# Substitutions in a nanobody against a cold-shock protein

The site on this Hyphomicrobiales cold-shock protein posed a mixed chemical problem. Small nonpolar side chains along a strand and a helix lay beside loops carrying both positive and negative charge. A binder had to cover the nonpolar surface while finding partners for the polar groups it buried.

Target sequence: MQPYSARAPAAVTPHGIFIQPDDGGADVFVHISAVERAGLRGLNDGQKIKYEIVQDRRSGKSSADNLSVD

Starting nanobody (VHH, 125 residues): QVQLVESGGGSVQAGGSLRLSCAASGQTSSIRSMGWFRQAPGKEREGVAALNVKFGTTYYADSVKGRFTVSLDNAKNTVYLQMNSLKPEDTALYYCAAGTQYLLRMFRPEDYDYWGQGTQVTVSA

The two are predicted to dock like this:
Amino acid sequence: MQPYSARAPAAVTPHGIFIQPDDGGADVFVHISAVERAGLRGLNDGQKIKYEIVQDRRSGKSSADNLSVD
Amino acid sequence: QVQLVESGGGSVQAGGSLRLSCAASGQTSSIRSMGWFRQAPGKEREGVAALNVKFGTTYYADSVKGRFTVSLDNAKNTVYLQMNSLKPEDTALYYCAAGTQYLLRMFRPEDYDYWGQGTQVTVSA
Repeated sequence: MQPYSARAPAAVTPHGIFIQPDDGGADVFVHISAVERAGLRGLNDGQKIKYEIVQDRRSGKSSADNLSVD
Repeated sequence: QVQLVESGGGSVQAGGSLRLSCAASGQTSSIRSMGWFRQAPGKEREGVAALNVKFGTTYYADSVKGRFTVSLDNAKNTVYLQMNSLKPEDTALYYCAAGTQYLLRMFRPEDYDYWGQGTQVTVSA
């Protein structure tokens, strides 16, 4: 059940981070809350992250969630 | 590891300005987050301003927005806090902090790995 992997950070903003998919796709946004749910206080440079794509039902926008790191 | 030394503190009258410096030495290439905190007597340490080293994103407490500016000189491994329009309530011991991760919350003291000794700022009415 592990659909995607990426490297982080590609960008850091006050509301979250952008991660760069390993498959070369567009950067994916991760809300601060999703990173906190994964038990992380921050990210290392070049951090490899496994994640799932979830969609906000209100906006229809996608973001990464259910993160895990090794 | 990393040592942080603050300087530039002092006494000024309300409305005045001061510029604090925080010089980092040691394994400075490992630093990813830097922040300024302050603590007044009888109060908890609070975040003031912070930045992300690689991306340059800056963060400010609401109480200092528009008056304080945080900046970084990578060549000197030095972060600055320019404090303008100072008020008596800005009186505190100011600390520099550094973290080795890109932090999610910039104003949580427990997330920072290294701390300076502090420099006193006193603003008289």

Residues are numbered sequentially along each chain, not by an antibody scheme. All structures and binding effects came from computer modelling, and none was measured. Each trial altered the baseline, meaning the best design so far, and was compared with it. All substitutions were in the binder.

## Trial 1: p.Phe55Leu

Phe55 in CDR2 lay against target Pro9, Ala10, Ala11 and Val12. With leucine there, predicted binding was essentially unchanged, and the baseline was kept. Leu55 reached all but Ala10, while binder Gln101 lost its hydrogen bond to target Arg41. A smaller hydrophobic group apparently covered this patch adequately.

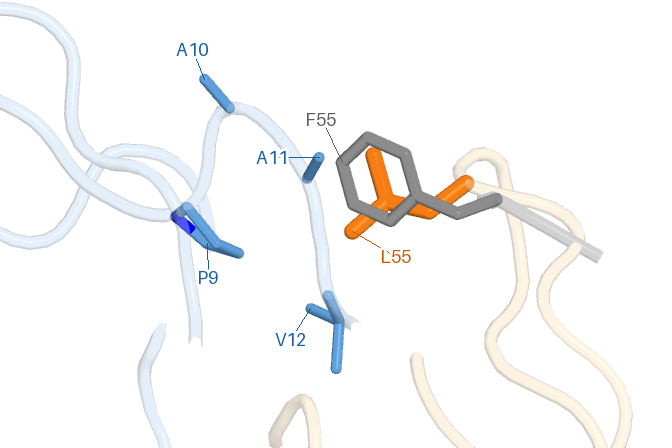
The p.Phe55Leu substitution beside target Pro9 to Val12, with the old side chain gray, the new one orange and target residues blue. These views use one predicted model apiece and draw its polar contacts as dashes; some don't hold up in repeat predictions, and the text doesn't count them.

## Trial 2: p.Tyr102Ser

Tyr102 in CDR3 touched target Pro9 and Asp45, hydrogen-bonded to Asp45 and paired its backbone with that of Leu43. The serine variant was predicted to bind worse. Only the backbone bond survived at this position, though binder Arg105 gained packing against target Glu36. Serine was probably too short to replace the ring and its distant hydroxyl.

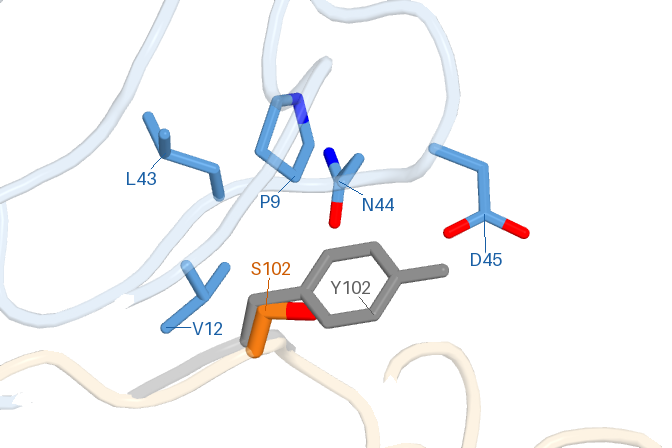
The p.Tyr102Ser substitution with target Pro9, Val12 and Leu43 to Asp45.

## Trial 3: p.Leu104Glu

Leu104 in CDR3 nestled against target Ile32, Val35, Glu36 and Arg41, forming a backbone hydrogen bond with the last. Glutamate had a strongly negative predicted effect. The model could not place the binder reliably, plausibly because a carboxylate is costly to bury among nonpolar helix residues and next to another acid.

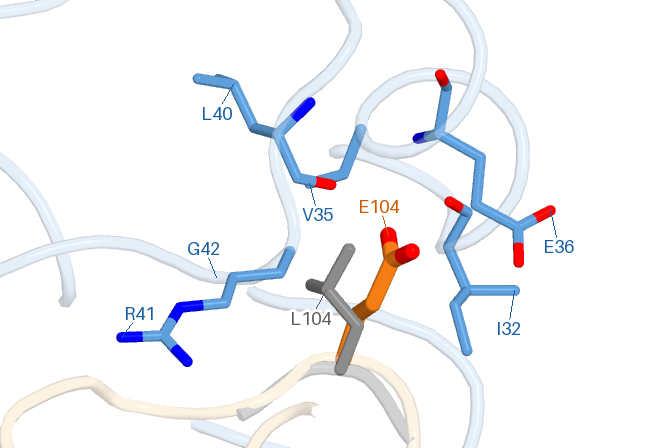
The p.Leu104Glu substitution with target Ile32, Val35, Glu36 and Leu40 to Gly42.

## Trial 4: p.Phe55Gln and p.Tyr112Trp

Phe55 covered target Pro9 to Val12, while Tyr112 in CDR3 only grazed target Arg41. When both were replaced, the modelled interface deteriorated sharply. No dependable binding geometry emerged. A polar amide may have suited the nonpolar strand poorly, or the bulkier tryptophan may have disturbed CDR3.

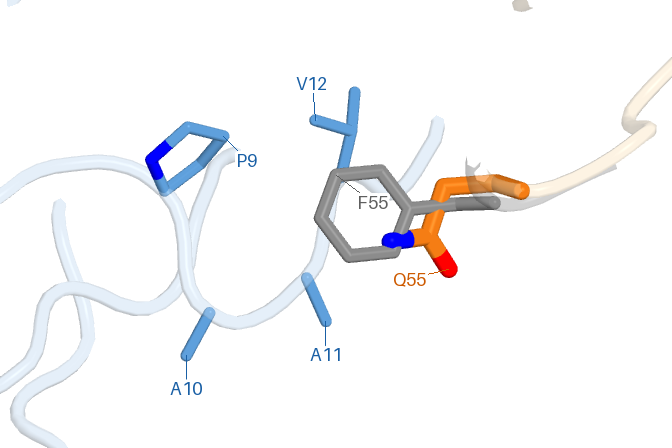
The p.Phe55Gln substitution beside target Pro9 to Val12.

## Trial 5: p.Tyr59Phe and p.Leu103Ile

Tyr59 in CDR2 rested on target Pro14, and Leu103 in CDR3 brushed target Arg41 and Gly42. Predicted binding was weaker with this conservative pair. Phe59 kept Pro14 and added target Thr13, while Ile103 made the same faint contacts as leucine. The contacts did not explain the decline, and neither substitution was tested alone.

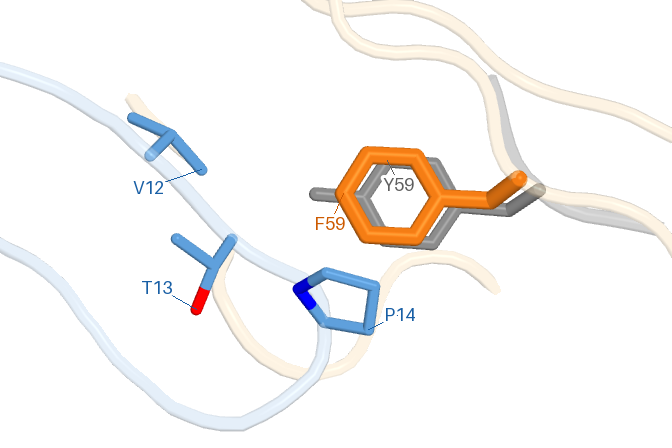
The p.Tyr59Phe substitution near target Val12, Thr13 and Pro14.

## Trial 6: p.Arg32Pro and p.Tyr102Leu

Both original residues engaged target Asp45, Arg32 in CDR1 through a salt bridge and Tyr102 through a hydrogen bond. The double variant was predicted to bind worse. Its placement on the target was uncertain. Neither new side chain could donate a hydrogen bond to the aspartate, a likely cost, although proline might also have reshaped CDR1.

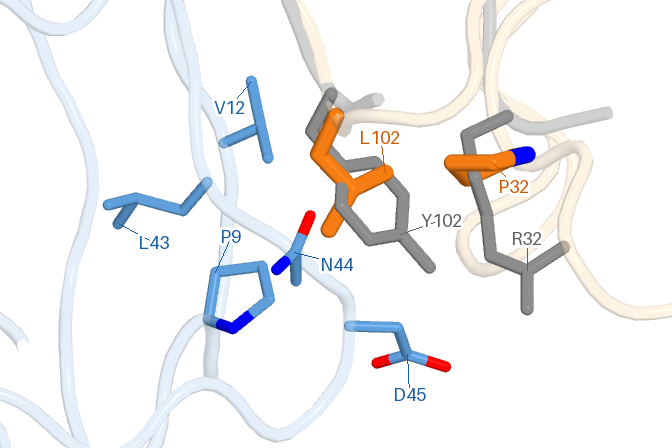
The p.Tyr102Leu and p.Arg32Pro substitutions with target Pro9, Val12 and Leu43 to Asp45.

## Trial 7: p.Gln101Asn

Gln101 in CDR3 hydrogen-bonded to target Arg41 and Asn44 and lay along Gly42 and Leu43. Shortening it by one methylene made predicted binding much weaker. The complex had no trustworthy arrangement. Since asparagine retains the amide, reach was probably what this position required.

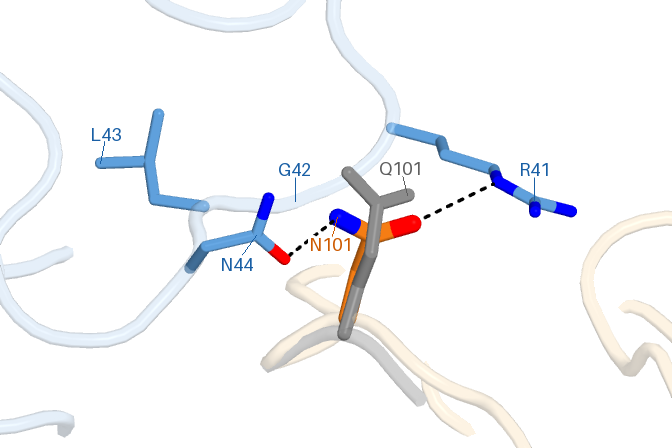
The p.Gln101Asn substitution beside target Arg41 to Asn44.

## Trial 8: p.Asn52Ile

Asn52 in CDR2 made only glancing contact with target Val12. With isoleucine, the modelled interface improved, and this design became the baseline.

Ile52 itself still hardly reached Val12, but binder Thr57 gained contact with target Thr13. Around target Arg41, binder Asp111 took over the salt bridge from Asp113, Gln101 lost its hydrogen bond, and the like-charged Arg108 drew close. A nonpolar residue may have settled CDR2 against the strand, though the contacts offered no direct explanation.

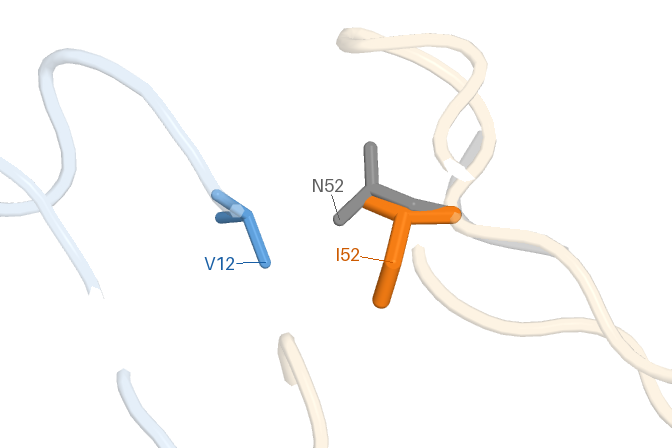
The p.Asn52Ile substitution near target Val12.

## Trial 9: p.Ile52Phe and p.Arg105Pro

The new Ile52 skimmed target Val12, while Arg105 in CDR3 touched target Ile32 and formed a salt bridge with Glu36. The predicted effect of replacing both was strongly negative.

Phe52 sat more firmly against Val12, but Pro105 retained only packing with Glu36. Binder Phe55 also lost target Ala10, and binder Leu104 lost its packing against target Arg41. The missing charge pair, proline's rigid backbone or crowding by the new ring could each have contributed.

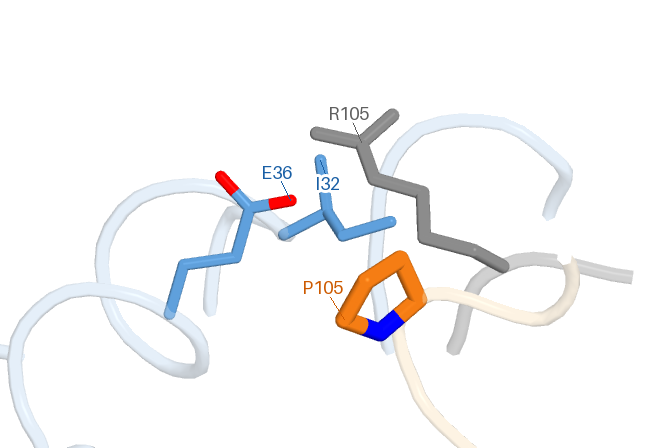
The p.Arg105Pro substitution with target Ile32 and Glu36.

## Trial 10: p.Met34Val

Met34 in CDR1 had no persistent contact with the target. Valine left predicted binding about the same and was not adopted. It made no lasting contact either, consistent with a position facing into the nanobody's own fold.

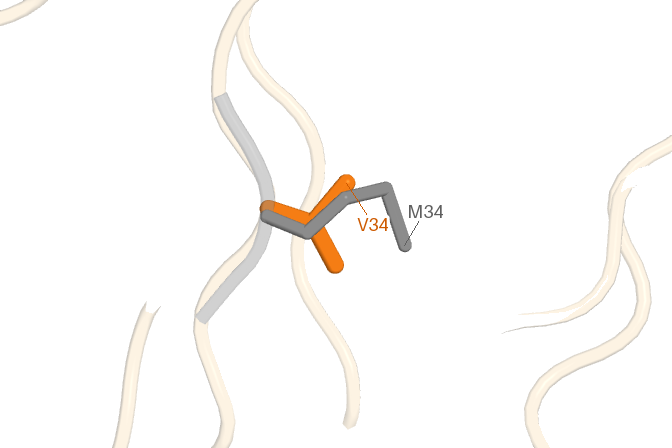
The p.Met34Val substitution, with no target residue near enough to draw.

## Trial 11: p.Arg108Lys

Arg108 in CDR3 sat close to another positive charge, target Arg41. The lysine variant was predicted to bind worse. Lys108 had no stable target contact, and binder Leu104 gained target Gly42 and Leu43, but binder Arg105 lost its salt bridge to target Glu36. Arg108 may have helped organize the loop, outweighing any repulsion.

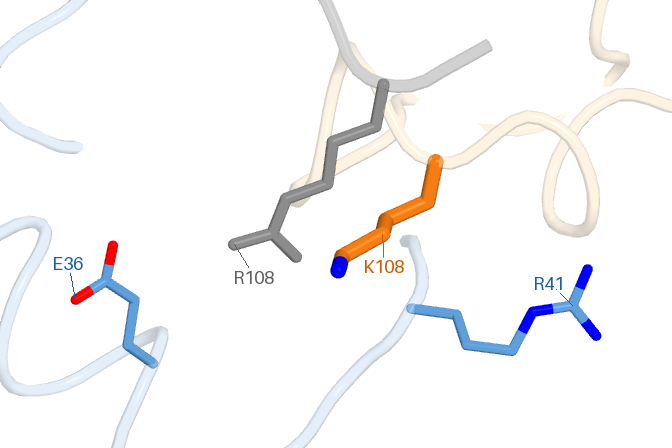
The p.Arg108Lys substitution with target Glu36 and Arg41.

## Trial 12: p.Arg108Thr and p.Asp111Glu

Both CDR3 residues lay near target Arg41, Arg108 as a like charge and Asp111 as a salt-bridge partner. The modelled interface deteriorated greatly. Thr108 was out of regular contact, while Glu111 kept the salt bridge and added a backbone hydrogen bond to Arg41. These contacts did not account for the loss. A change in loop shape was possible, but could not be assigned to either substitution.

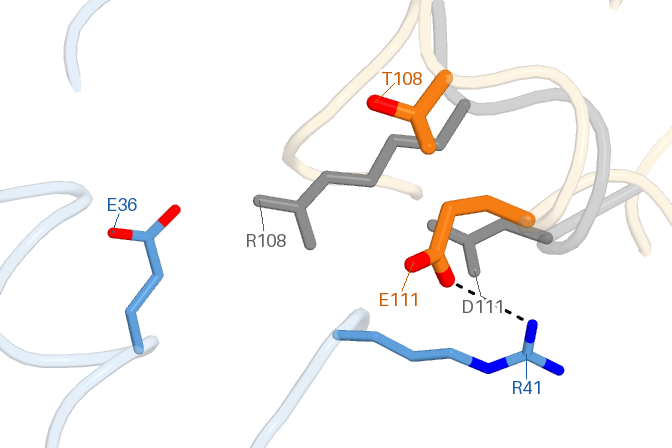
The p.Asp111Glu and p.Arg108Thr substitutions with target Glu36 and Arg41.

## Trial 13: p.Leu104Gln

In the current baseline, Leu104 fitted among target Ile32, Val35, Leu40 and Arg41. Predicted binding was far weaker with glutamine. As with glutamate, the model found no convincing complex. Because glutamine is neutral, the two results suggested that this hydrophobic patch disfavored polarity itself, whatever the charge.

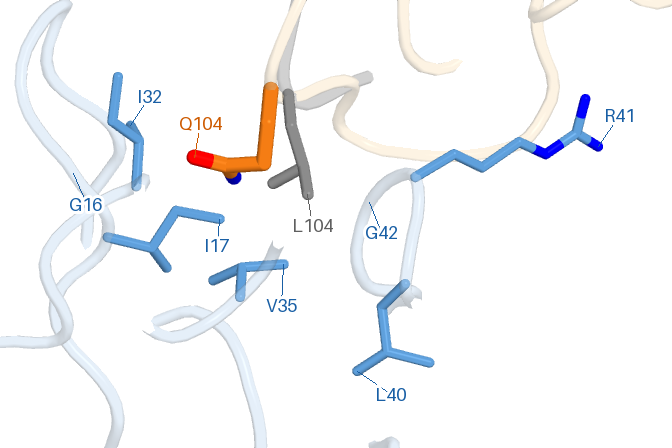
The p.Leu104Gln substitution with target Gly16, Ile17, Ile32, Val35 and Leu40 to Gly42.

## Trial 14: p.Tyr102Glu and p.Leu103Val

Tyr102 now spanned target Pro9, Leu43, Asn44 and Asp45, and Leu103 lightly touched target Arg41 and Gly42. This pair was predicted to bind much worse. The binder's position was left unresolved. Glutamate would have removed the ring and set an acid beside Asp45, though the smaller, branched valine may have shared responsibility.

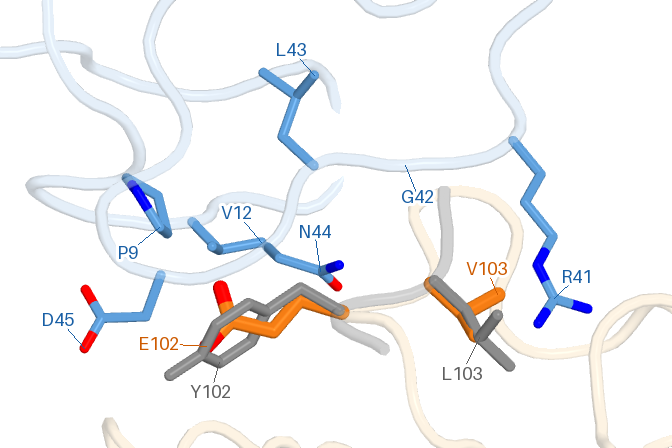
The p.Tyr102Glu and p.Leu103Val substitutions with target Pro9, Val12 and Arg41 to Asp45.

## Trial 15: p.Leu103Asp

Leu103, at the fringe of target Arg41 and Gly42, was next replaced alone. Aspartate had a large negative predicted effect. No reliable docking resulted, despite the opposite charge nearby. The leucine's sparse target contacts could not explain this, so it may have supported the shape of CDR3 between Tyr102 and Leu104.

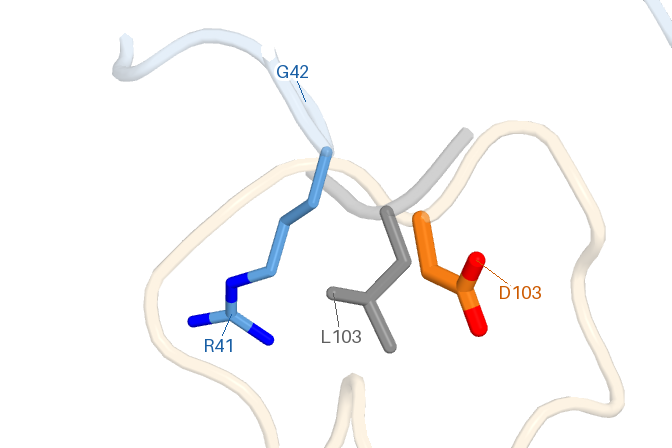
The p.Leu103Asp substitution near target Arg41 and Gly42.

## Trial 16: p.Lys54Arg

Lys54 in CDR2 had formed a salt bridge with target Asp45 in the starting design, but scarcely reached it in this baseline. Arginine made predicted binding weaker. Arg54 did restore the bridge, and binder Arg108 no longer lay close to target Arg41. Both changes looked favorable, leaving the result unexplained and showing that an added charge pair need not help.

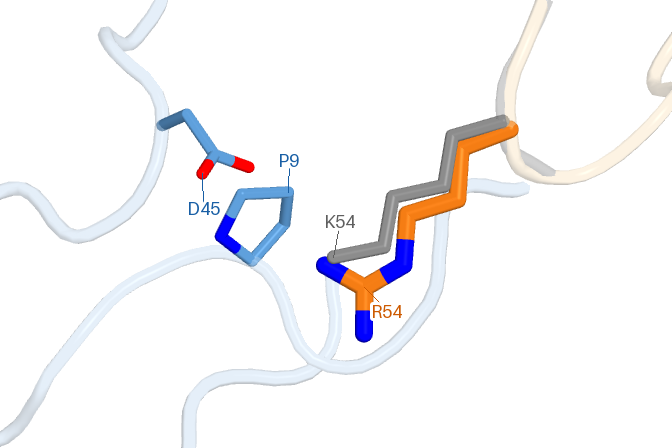
The p.Lys54Arg substitution with target Pro9 and Asp45.

## Trial 17: p.Ile52Leu and p.Leu104Ser

Ile52 lay just within reach of target Val12, and Leu104 covered target Ile32, Val35, Leu40 and Arg41. The modelled interface deteriorated severely. No well-defined complex remained. A small polar serine at 104 fitted the pattern seen with glutamate and glutamine, although the effect of Leu52 was not isolated.

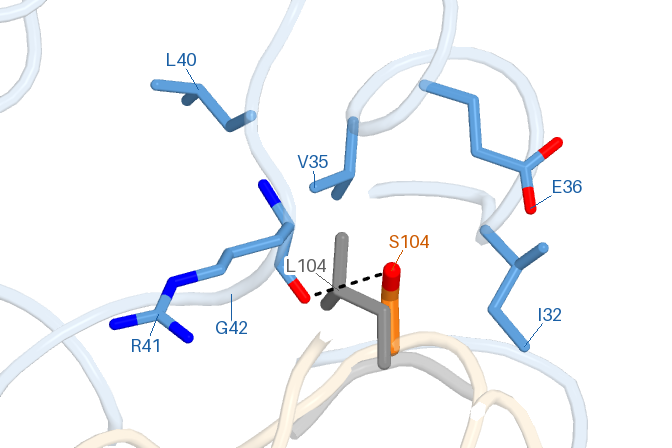
The p.Leu104Ser substitution with target Ile32, Val35, Glu36 and Leu40 to Gly42.

## Trial 18: p.Gly99Ser and p.Asp113Ala

Gly99 and Asp113, near opposite ends of CDR3, had no sustained target contact in the baseline. The double variant was predicted to bind better and was carried forward. Neither new residue engaged the target steadily, but binder Ile52 now rested against target Val12. The benefit was probably indirect, perhaps from stiffening the loop base or removing an acid that no longer paired with the target. The two contributions were not separated.

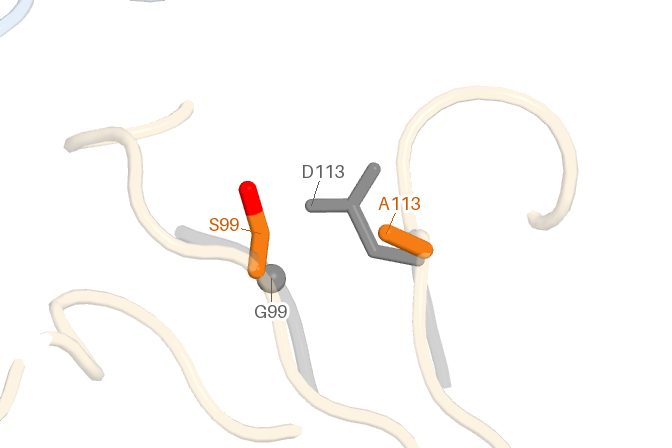
The p.Gly99Ser and p.Asp113Ala substitutions, with no target residue near enough to draw.

## The final design

The best design carried p.Asn52Ile, p.Gly99Ser and p.Asp113Ala. Its predicted binding was much stronger than that of the starting nanobody, with moderate confidence in the modelled interface.

Final sequence: QVQLVESGGGSVQAGGSLRLSCAASGQTSSIRSMGWFRQAPGKEREGVAALIVKFGTTYYADSVKGRFTVSLDNAKNTVYLQMNSLKPEDTALYYCAASTQYLLRMFRPEDYAYWGQGTQVTVSA

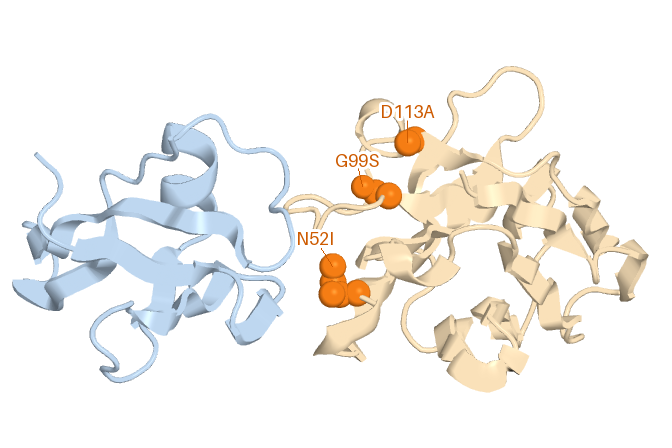
The final complex, with the target pale blue, the binder pale orange and side chains that differ from the start as orange spheres.

## What this target wants from a binder

The predictions favored an interface carried by binder positions 101 to 104: glutamine at 101, long enough to reach target Asn44; tyrosine at 102, spanning target Pro9 and Asp45; and leucine at 104, against target Ile32 and Val35. The backbones of 102 and 104 paired with target Leu43 and Arg41, respectively. Leucine was also preferred at 103, despite its faint contacts.

Along the target strand, the models favored nonpolar cover from binder Ile52 and from phenylalanine or leucine at 55. Binder Thr57 bonded to the backbone of target Val12, and binder Tyr59 met target Pro14. Complementary charges completed the final interface: binder Arg32 with target Asp45, binder Arg105 with target Glu36, and binder Glu110 and Asp111 with target Arg41. Their individual worth was not isolated.

The predictions argued against polar residues at 104, an acid at 103, shorter side chains at 101 or 102, arginine at 54 and replacing Arg108 merely to relieve a like-charge contact. The gains came from positions that had little or no target contact when changed, with the central CDR3 side chains left intact.